Fitting a nanobody to an aphid MADF domain

How can a binder cover greasy side chains while satisfying the charges beside them? That is the problem posed by this MADF domain-containing protein from Aphididae, whose helices and loops present aromatic rings, leucines and methionines next to lysines and arginines. Burying nonpolar surface is generally favorable, but burying a charge without a partner is costly.

The target sequence is: MANRWSEETTLKFVQLYREHENLWNMFIPEYRNRDARSSSMEAIASELNITIKEVPKKIKALRSTYYLELAKIEKSKASGSGTNLVYKPLLPWFDDMNHIMKTATVKEKQTYSNFVSKIIIY

The starting nanobody (VHH) is: EVQLVESGGGLVQPGGSLRLSCAASGRIGLPVELGWYRQAPGKGRELVAGIRVLLGSTGYADSVKGRFTISRDNAKNTLYLQMNSLRPEDTAVYYCAFELLVLTGGRYHLYDYWGQGTLVTVSS

The predicted pose of the binder on its target:
């Protein structure tokens, strides 16, 4: 079942995915544009010499792995460890995927977090 | 199997408020992304507000920022959308969606679950 992509190929895939915002940013109109999505998937498939059908399947698999790693990070924080004891993912593409997921919410998260931070009960 | 049931829709005048609820039942697994979507007549379904649970972050469509607030109650597995200062263009069927990471056959998979929708009509 699992495609045995090299770490190098997987990293390239995630970097290509990052460049195609309409595949992951649900707040832009191009996200809902069938032609734009097809063009982006074709571009990724062509660059990596894989089928178009493999692209969304790989995206889903990588997002699953990403969230499992993120859960490990969050669990390691809850165990009362300091920051130097927090779990660190070994996947070379993790930071690129993390960027994708954070960028889709960055401007609203930053504004909301600043507001909530000012309501601190000492 | 997970079921999502929306409630709280209805008819409201411009400037009014509604609170939508989405109750989840069944085998929830690990929620990773939660969201409210809407579909107006003749338009595609669009994300209105979302929570990325493990990142602890929320996002809103530009058209609803400052008026809508998404929140959740983990103990009740319920997602909320507080809608204030409603406008006629907010008229749509509102859907909740949960993306869950579920252990199936020894592996974790991402599954998407959708509610049936609740109609919100904002009429002058």
């Amino acid at each position: 079942m699992a495609n045995r992509w090299s770490e190098e190929t997987t990293l390239k895939f995630v970097q290509l995915y990052r460049e195609h915002e309409n595949l992951w940013n649900m707040f832009i109109p191009e996200y809902r544009n069938r032609d734009a999505r097809s063009s982006s998937m074709e571009a990724i498939a062509s660059e990596l010499n894989i089928t178009i059908k493999e692209v969304p399947k790989k995206i889903k698999a990588l997002r699953s792995t990403y969230y499992l790693e993120l859960a490990k990070i969050e669990k390691s924080k809850a165990s009362g460890s300091g920051t130097n004891l927090v779990y660190k993912p070994l996947l070379p593409w993790f930071d690129d995927m993390n960027h994708i997921m954070k960028t889709a919410t960055v401007k609203e998260k930053q504004t909301y977090s600043n507001f909530v931070s000012k309501i601190i009960i000492y | 199997e997970v079921q999502l049931v929306e409630s709280g829709g209805g008819l409201v005048q411009p400037g009014g408020s509604l609170r939508l609820s989405c109750a989840a039942s069944g085998r929830i697994g690990l929620p990773v992304e939660l969201g409210w979507y809407r579909q107006a007549p003749g338009k595609g379904r669009e994300l209105v507000a979302g929570i990325r649970v493990l990142l602890g972050s929320t996002g809103y469509a530009d058209s609803v920022k400052g008026r809508f607030t998404i929140s959740r109650d983990n103990a009740k597995n319920t997602l909320y959308l507080q809608m204030n200062s409603l406008r006629p263009e907010d008229t749509a069927v509102y859907y909740c969606a949960f993306e869950l990471l579920v252990l199936t056959g020894g592996r974790y998979h991402l599954y998407d679950y959708w509610g049936q929708g609740t109609l919100v009509t904002v009429s002058s």

Numbering runs sequentially along each chain, not by an antibody convention. All structures and binding outcomes here are computational estimates, and none has been measured.

At the outset, the binder's CDR1 and CDR3 loops meet the helix carrying target K60, R63 and Y67. CDR2 reaches target L70 and M101, while the framework covers target M26 and F27. Each mutant is compared with the current lead, initially this starting design.

What does L54→H do in CDR2? Prediction: binding is reduced. Leucine rests against target Y67, L70 and A71. Histidine loses A71, and neighboring binder L55 loses L70. A polar ring probably suits this nonpolar patch less well.

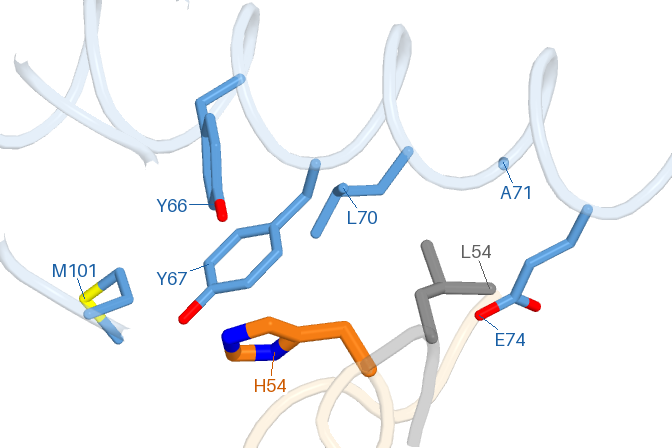
L54→H near target Y67, L70 and A71, with the old side chain gray, the new one orange and target residues blue. In every panel, a dashed line is a polar contact in that particular model; the text goes by what most predictions agree on, which may be fewer bonds.

How does T58→A/R107→E fare? Prediction: binding is unchanged. In CDR2, threonine only grazes target T105, while alanine touches target Y112. CDR3 position 107 has no steady partner with either charge. Binder S57 loses its hydrogen bond to target T105 at no evident net cost, and the lead stays.

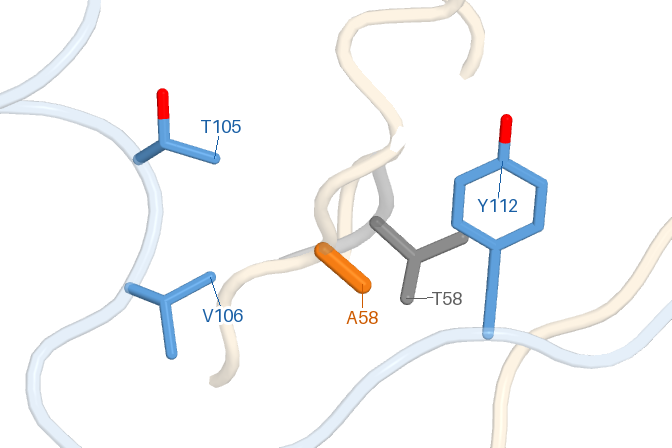
T58→A beside target T105, V106 and Y112.

What about E33→L/L54→Y? Prediction: binding is much weaker, with no reliable docked arrangement. In the lead, CDR1's E33 forms a salt bridge with target R63 and a hydrogen bond to Y67. Leucine can make neither, and tyrosine may crowd the patch that binder L54 covers. Either replacement could be responsible.

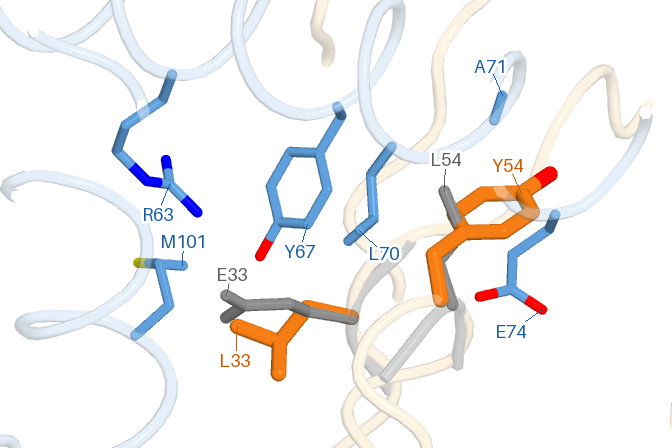
E33→L/L54→Y laid onto the earlier pose, near target R63, Y67 and L70.

Where does L54→R/G59→F take us? Prediction: affinity decreases. Arginine, like histidine, keeps target Y67 and L70 but misses A71. Phenylalanine, also in CDR2, reaches target M26, but the binder shifts and its framework loses target F27 and R32. The result fits a preference for leucine at 54, though the phenylalanine may contribute.

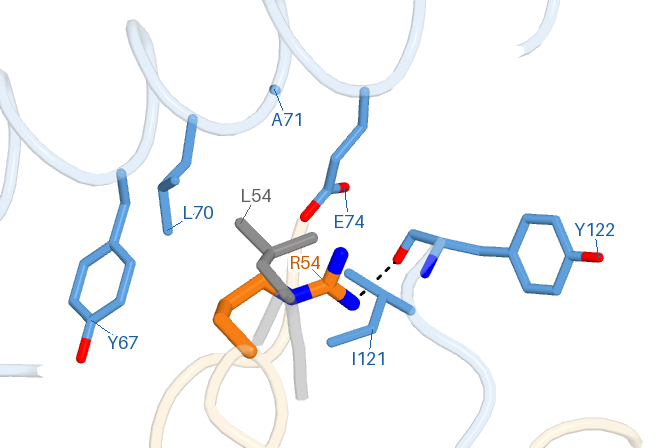
L54→R near target Y67, L70 and A71.

What follows from L110→E/D112→Y in CDR3? Prediction: the calculation disfavors this mutant. Leucine lies across target K60, R63, S64 and Y67. Glutamate hydrogen-bonds to S64 but gives up R63 and Y67, while tyrosine merely touches K60 where aspartate forms a salt bridge. Lost nonpolar cover and lost charge pairing are both plausible causes.

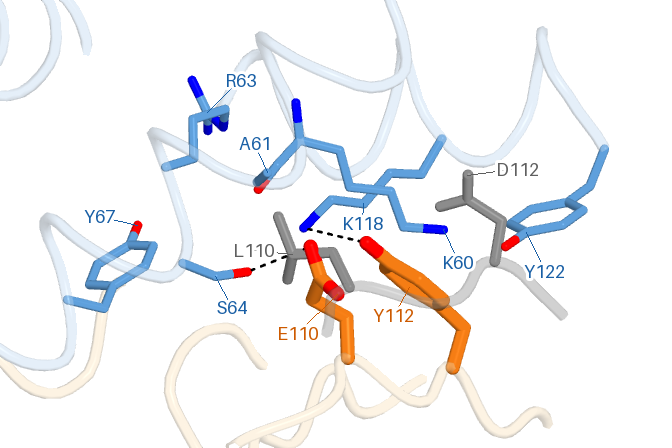
L110→E/D112→Y beside target K60, R63, S64 and Y67.

How does the interface respond to L55→I/L101→P? Prediction: binding is sharply reduced, and the model cannot place the binder with confidence. In the lead, L55 of CDR2 meets target L70, M101 and K102, while L101 of CDR3 meets target S64, Y67 and L68. Isoleucine branches closer to the backbone and proline restricts it, so either might distort a contact loop.

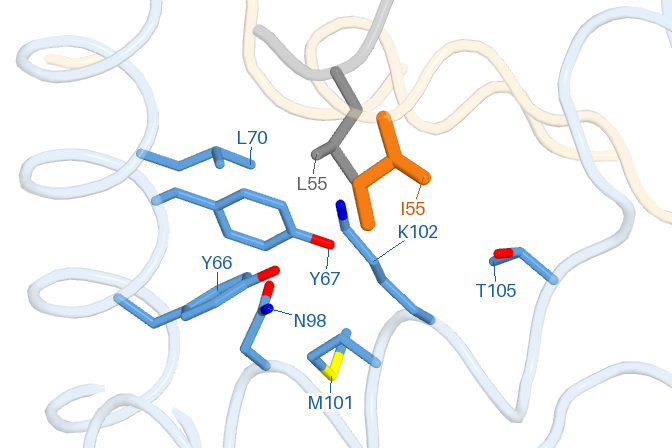
L55→I near target L70, M101 and K102.

What happens with R52→I/G59→N in CDR2? Prediction: affinity is essentially unchanged. Arginine hydrogen-bonds to the backbone of target M101. Isoleucine instead leans on target Y67 and T105, and asparagine reaches M26. The binder shifts and loses framework contacts, so gains and losses may cancel. Neither replacement is kept.

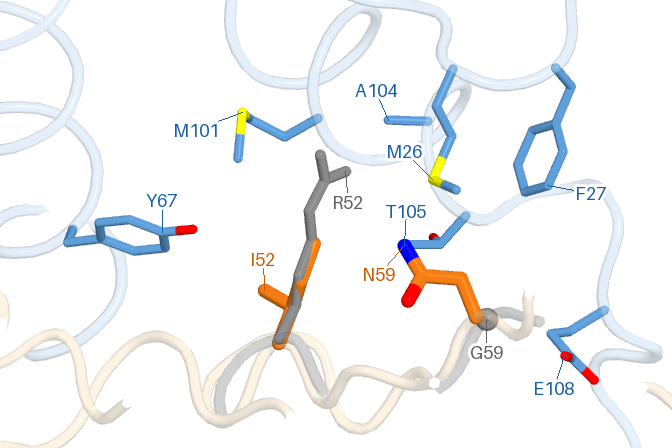
R52→I/G59→N among target M26, Y67, M101 and T105.

And R52→V/S57→Q in the same loop? Prediction: this is a poorer binder. Valine contacts target Y67 and F115, and glutamine retains serine's hydrogen bond to T105. As the pose moves, binder Y108 loses its backbone hydrogen bond to target S64, and binder L110 leaves Y67. These CDR3 losses may matter, since the previous mutant removes the arginine without a net penalty.

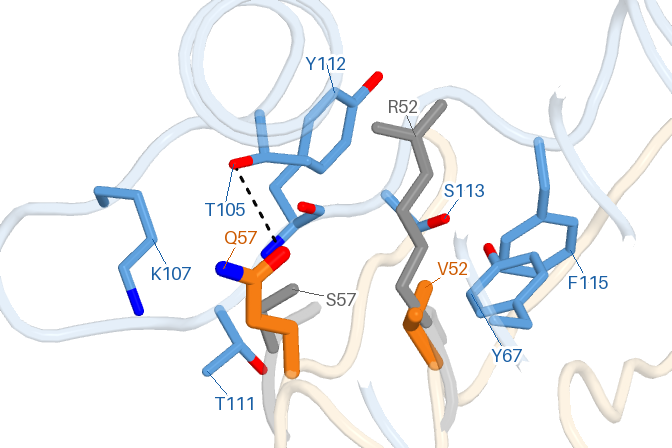
R52→V/S57→Q near target Y67, T105, K107 and F115.

What comes of L55→E/S57→L in CDR2? Prediction: binding is improved, and this mutant becomes the current lead. Glutamate gives up target L70, keeps M101 and K102, and hydrogen-bonds to Y67; the nearby lysine may also welcome its charge. Leucine trades the hydrogen bond to target T105 for glancing contacts around F27 and A104.

The binder also resettles. Its E33 leaves target Y67 to hydrogen-bond with Y31, and its framework Y37 gains a hydrogen bond to target R32. The credit belongs to the pair, as neither replacement is tested alone.

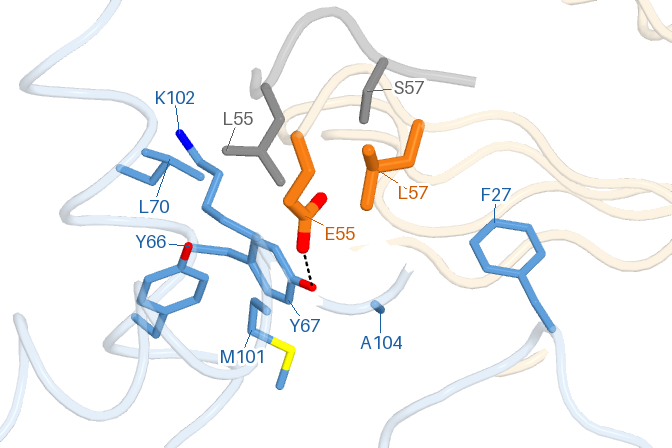
L55→E/S57→L near target F27, Y67, M101, K102 and A104.

What is the effect of L57→R? Prediction: affinity decreases steeply. Arginine contacts target F27, but the pose shifts, breaking the salt bridge from binder E33 to target R63 and pulling binder L54 off L70. New contacts elsewhere apparently cannot compensate. Even a lightly engaged position can thus influence how the whole binder sits.

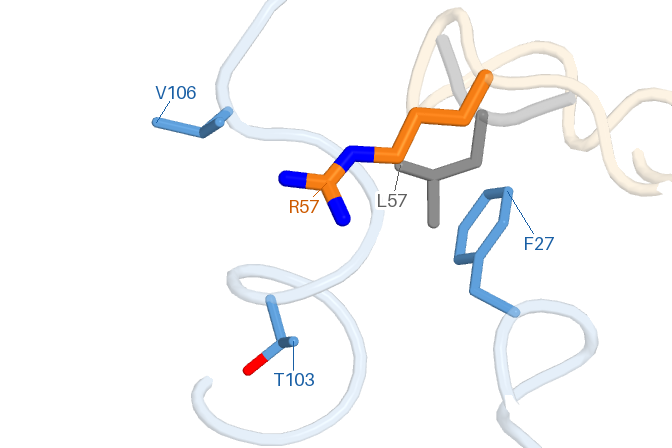
L57→R near target F27, T103 and V106, with the old binder laid onto the new pose.

How does L110→F play out in CDR3? Prediction: binding is stronger, and the mutant takes over as the current lead. In the preceding lead, leucine reaches only target R63 and S64; phenylalanine extends to K60 and Y67. The binder adjusts, and its L54 gains target A71. A broad ring plausibly covers the hydrocarbon stems of lysine and arginine better, and here a single replacement earns the credit.

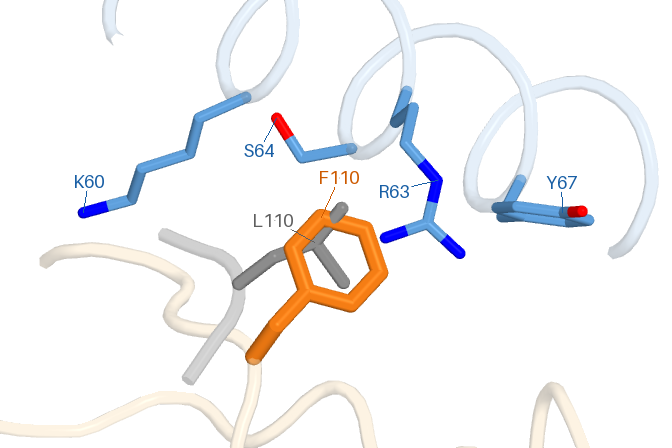
L110→F against target K60, R63, S64 and Y67.

What should we expect from E55→K/L57→I in CDR2? Prediction: this is a far poorer binder, without a dependable pose. Lysine removes the glutamate that accepts a hydrogen bond from target Y67, and would put positive charge near target K102. Repulsion is a reasonable guess, although isoleucine also reshapes the side chain now touching target K102 and T105.

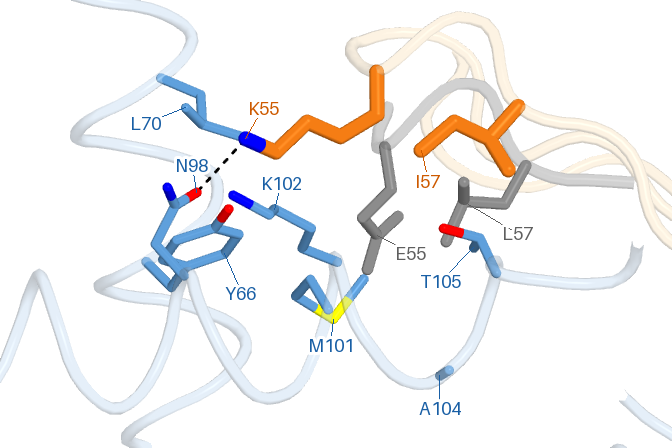
E55→K/L57→I near target M101, K102 and T105.

What does L101→F/Y108→T do in CDR3? Prediction: the calculation strongly disfavors it. Phenylalanine adds target Y67 to leucine's contacts with S64 and L68, while threonine swaps tyrosine's contact with L68 for a hydrogen bond to S64. However, the pose shifts, binder L30 loses target Y67 and A71, and binder E33 loses its hydrogen bond to Y31. Local gains seem to come at CDR1's expense.

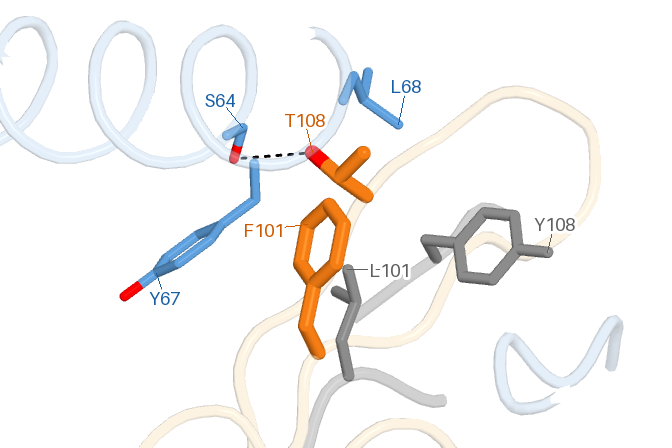
L101→F/Y108→T beside target S64, Y67 and L68, with the old binder laid onto the new pose.

How does G59→P fare in CDR2? Prediction: binding is greatly reduced, and no convincing complex emerges. Glycine only brushes target F27, so its contacts do not explain the loss. Since an earlier mutant accommodates asparagine here, proline's constrained backbone and missing amide hydrogen are likelier causes than size alone.

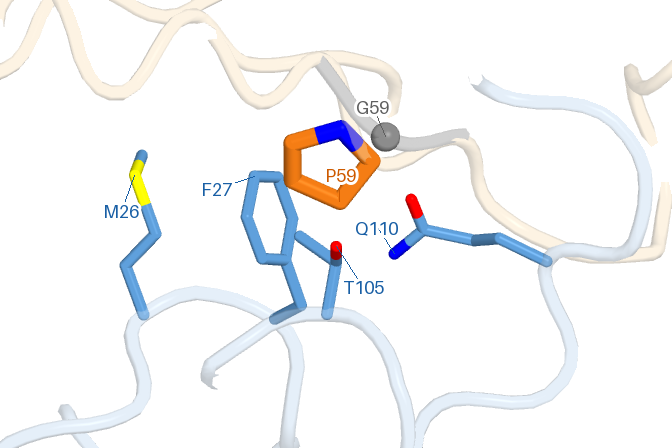
G59→P laid onto the earlier pose, near target M26 and F27.

What about R52→M/L101→H? Prediction: affinity falls dramatically, leaving the binder's placement uncertain. In the current lead, R52 of CDR2 lies against target M26 and F27, and L101 of CDR3 against target S64 and L68. Methionine removes a charge, while histidine brings polarity to a largely nonpolar contact. Their effects cannot be separated.

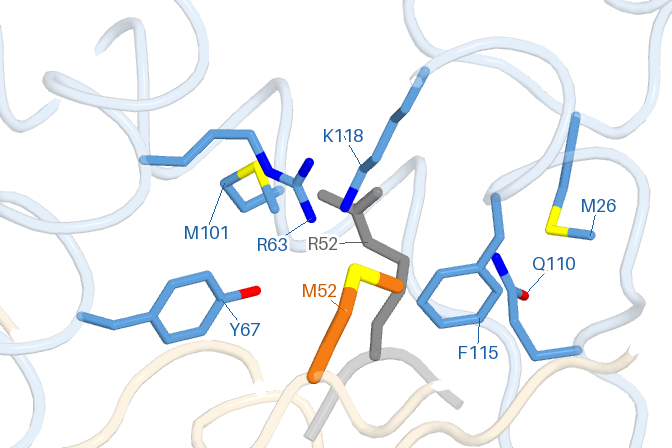
R52→M near target M26, R63 and Y67.

What results from T58→Q/F110→L? Prediction: binding is weaker. Position 58 remains marginal, skimming target F27. Leucine at 110 keeps target K60 and R63 but loses S64 and Y67, and CDR1 sheds contacts, despite a new salt bridge from binder E99 to target K60. This agrees with the earlier predicted advantage of phenylalanine.

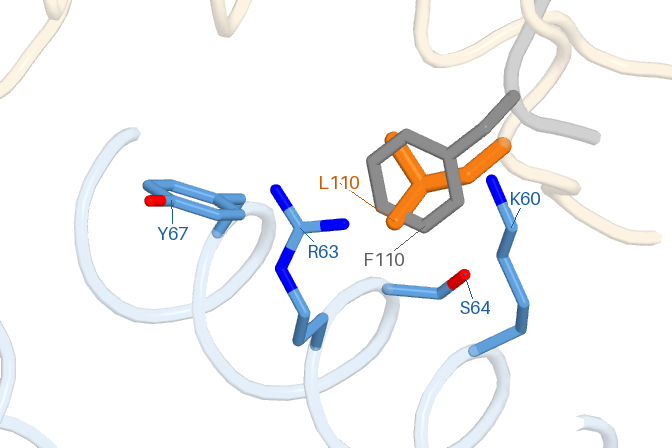
F110→L against target K60, R63, S64 and Y67.

How does V32→I/R52→K turn out? Prediction: affinity increases, and both replacements are kept. In CDR1, isoleucine preserves valine's contact with target Y67. In CDR2, lysine keeps arginine's contacts with target M26 and F27, adds A104 and hydrogen-bonds to the backbone of W24. Its compact charged tip may fit better there, though isoleucine's extra carbon could also help.

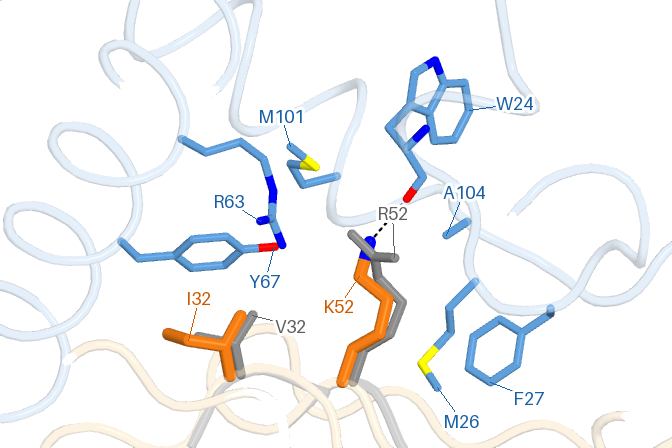
V32→I/R52→K among target W24, M26, F27, Y67 and A104.

This last mutant is the best overall. It carries V32→I/R52→K/L55→E/S57→L/L110→F and is a far better predicted binder than the start, with a confidently modelled interface.

Its sequence is: EVQLVESGGGLVQPGGSLRLSCAASGRIGLPIELGWYRQAPGKGRELVAGIKVLEGLTGYADSVKGRFTISRDNAKNTLYLQMNSLRPEDTAVYYCAFELLVLTGGRYHFYDYWGQGTLVTVSS

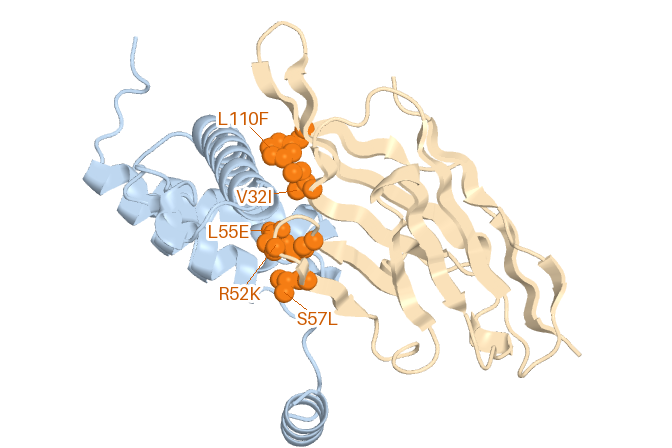
The whole final complex, with the target pale blue, the binder pale orange and side chains that differ from the start as orange spheres.

What, then, does this target want? Along the helix bearing target Y67, the predictions favor nonpolar cover from the binder: an aromatic ring at 110, leucine at 54, and I32, L101 and Y108 nearby. The evidence is most direct at 110 and 54. Polar groups in the favored design have specific partners: binder E33 and E99 pair with target R63, binder E55 bonds to Y67, and binder K52 to the W24 backbone. Binder L57 meets target K102 and A104, while framework L47 covers target M26 and F27.

The predictions disfavor histidine at binder position 54, arginine at 57 and proline at 59. Paired replacements also counsel caution about removing the acid at 33, reversing the charge at 55 or disturbing L101. Above all, the calculations favor side chains that improve their own fit without pulling the other loops off the target.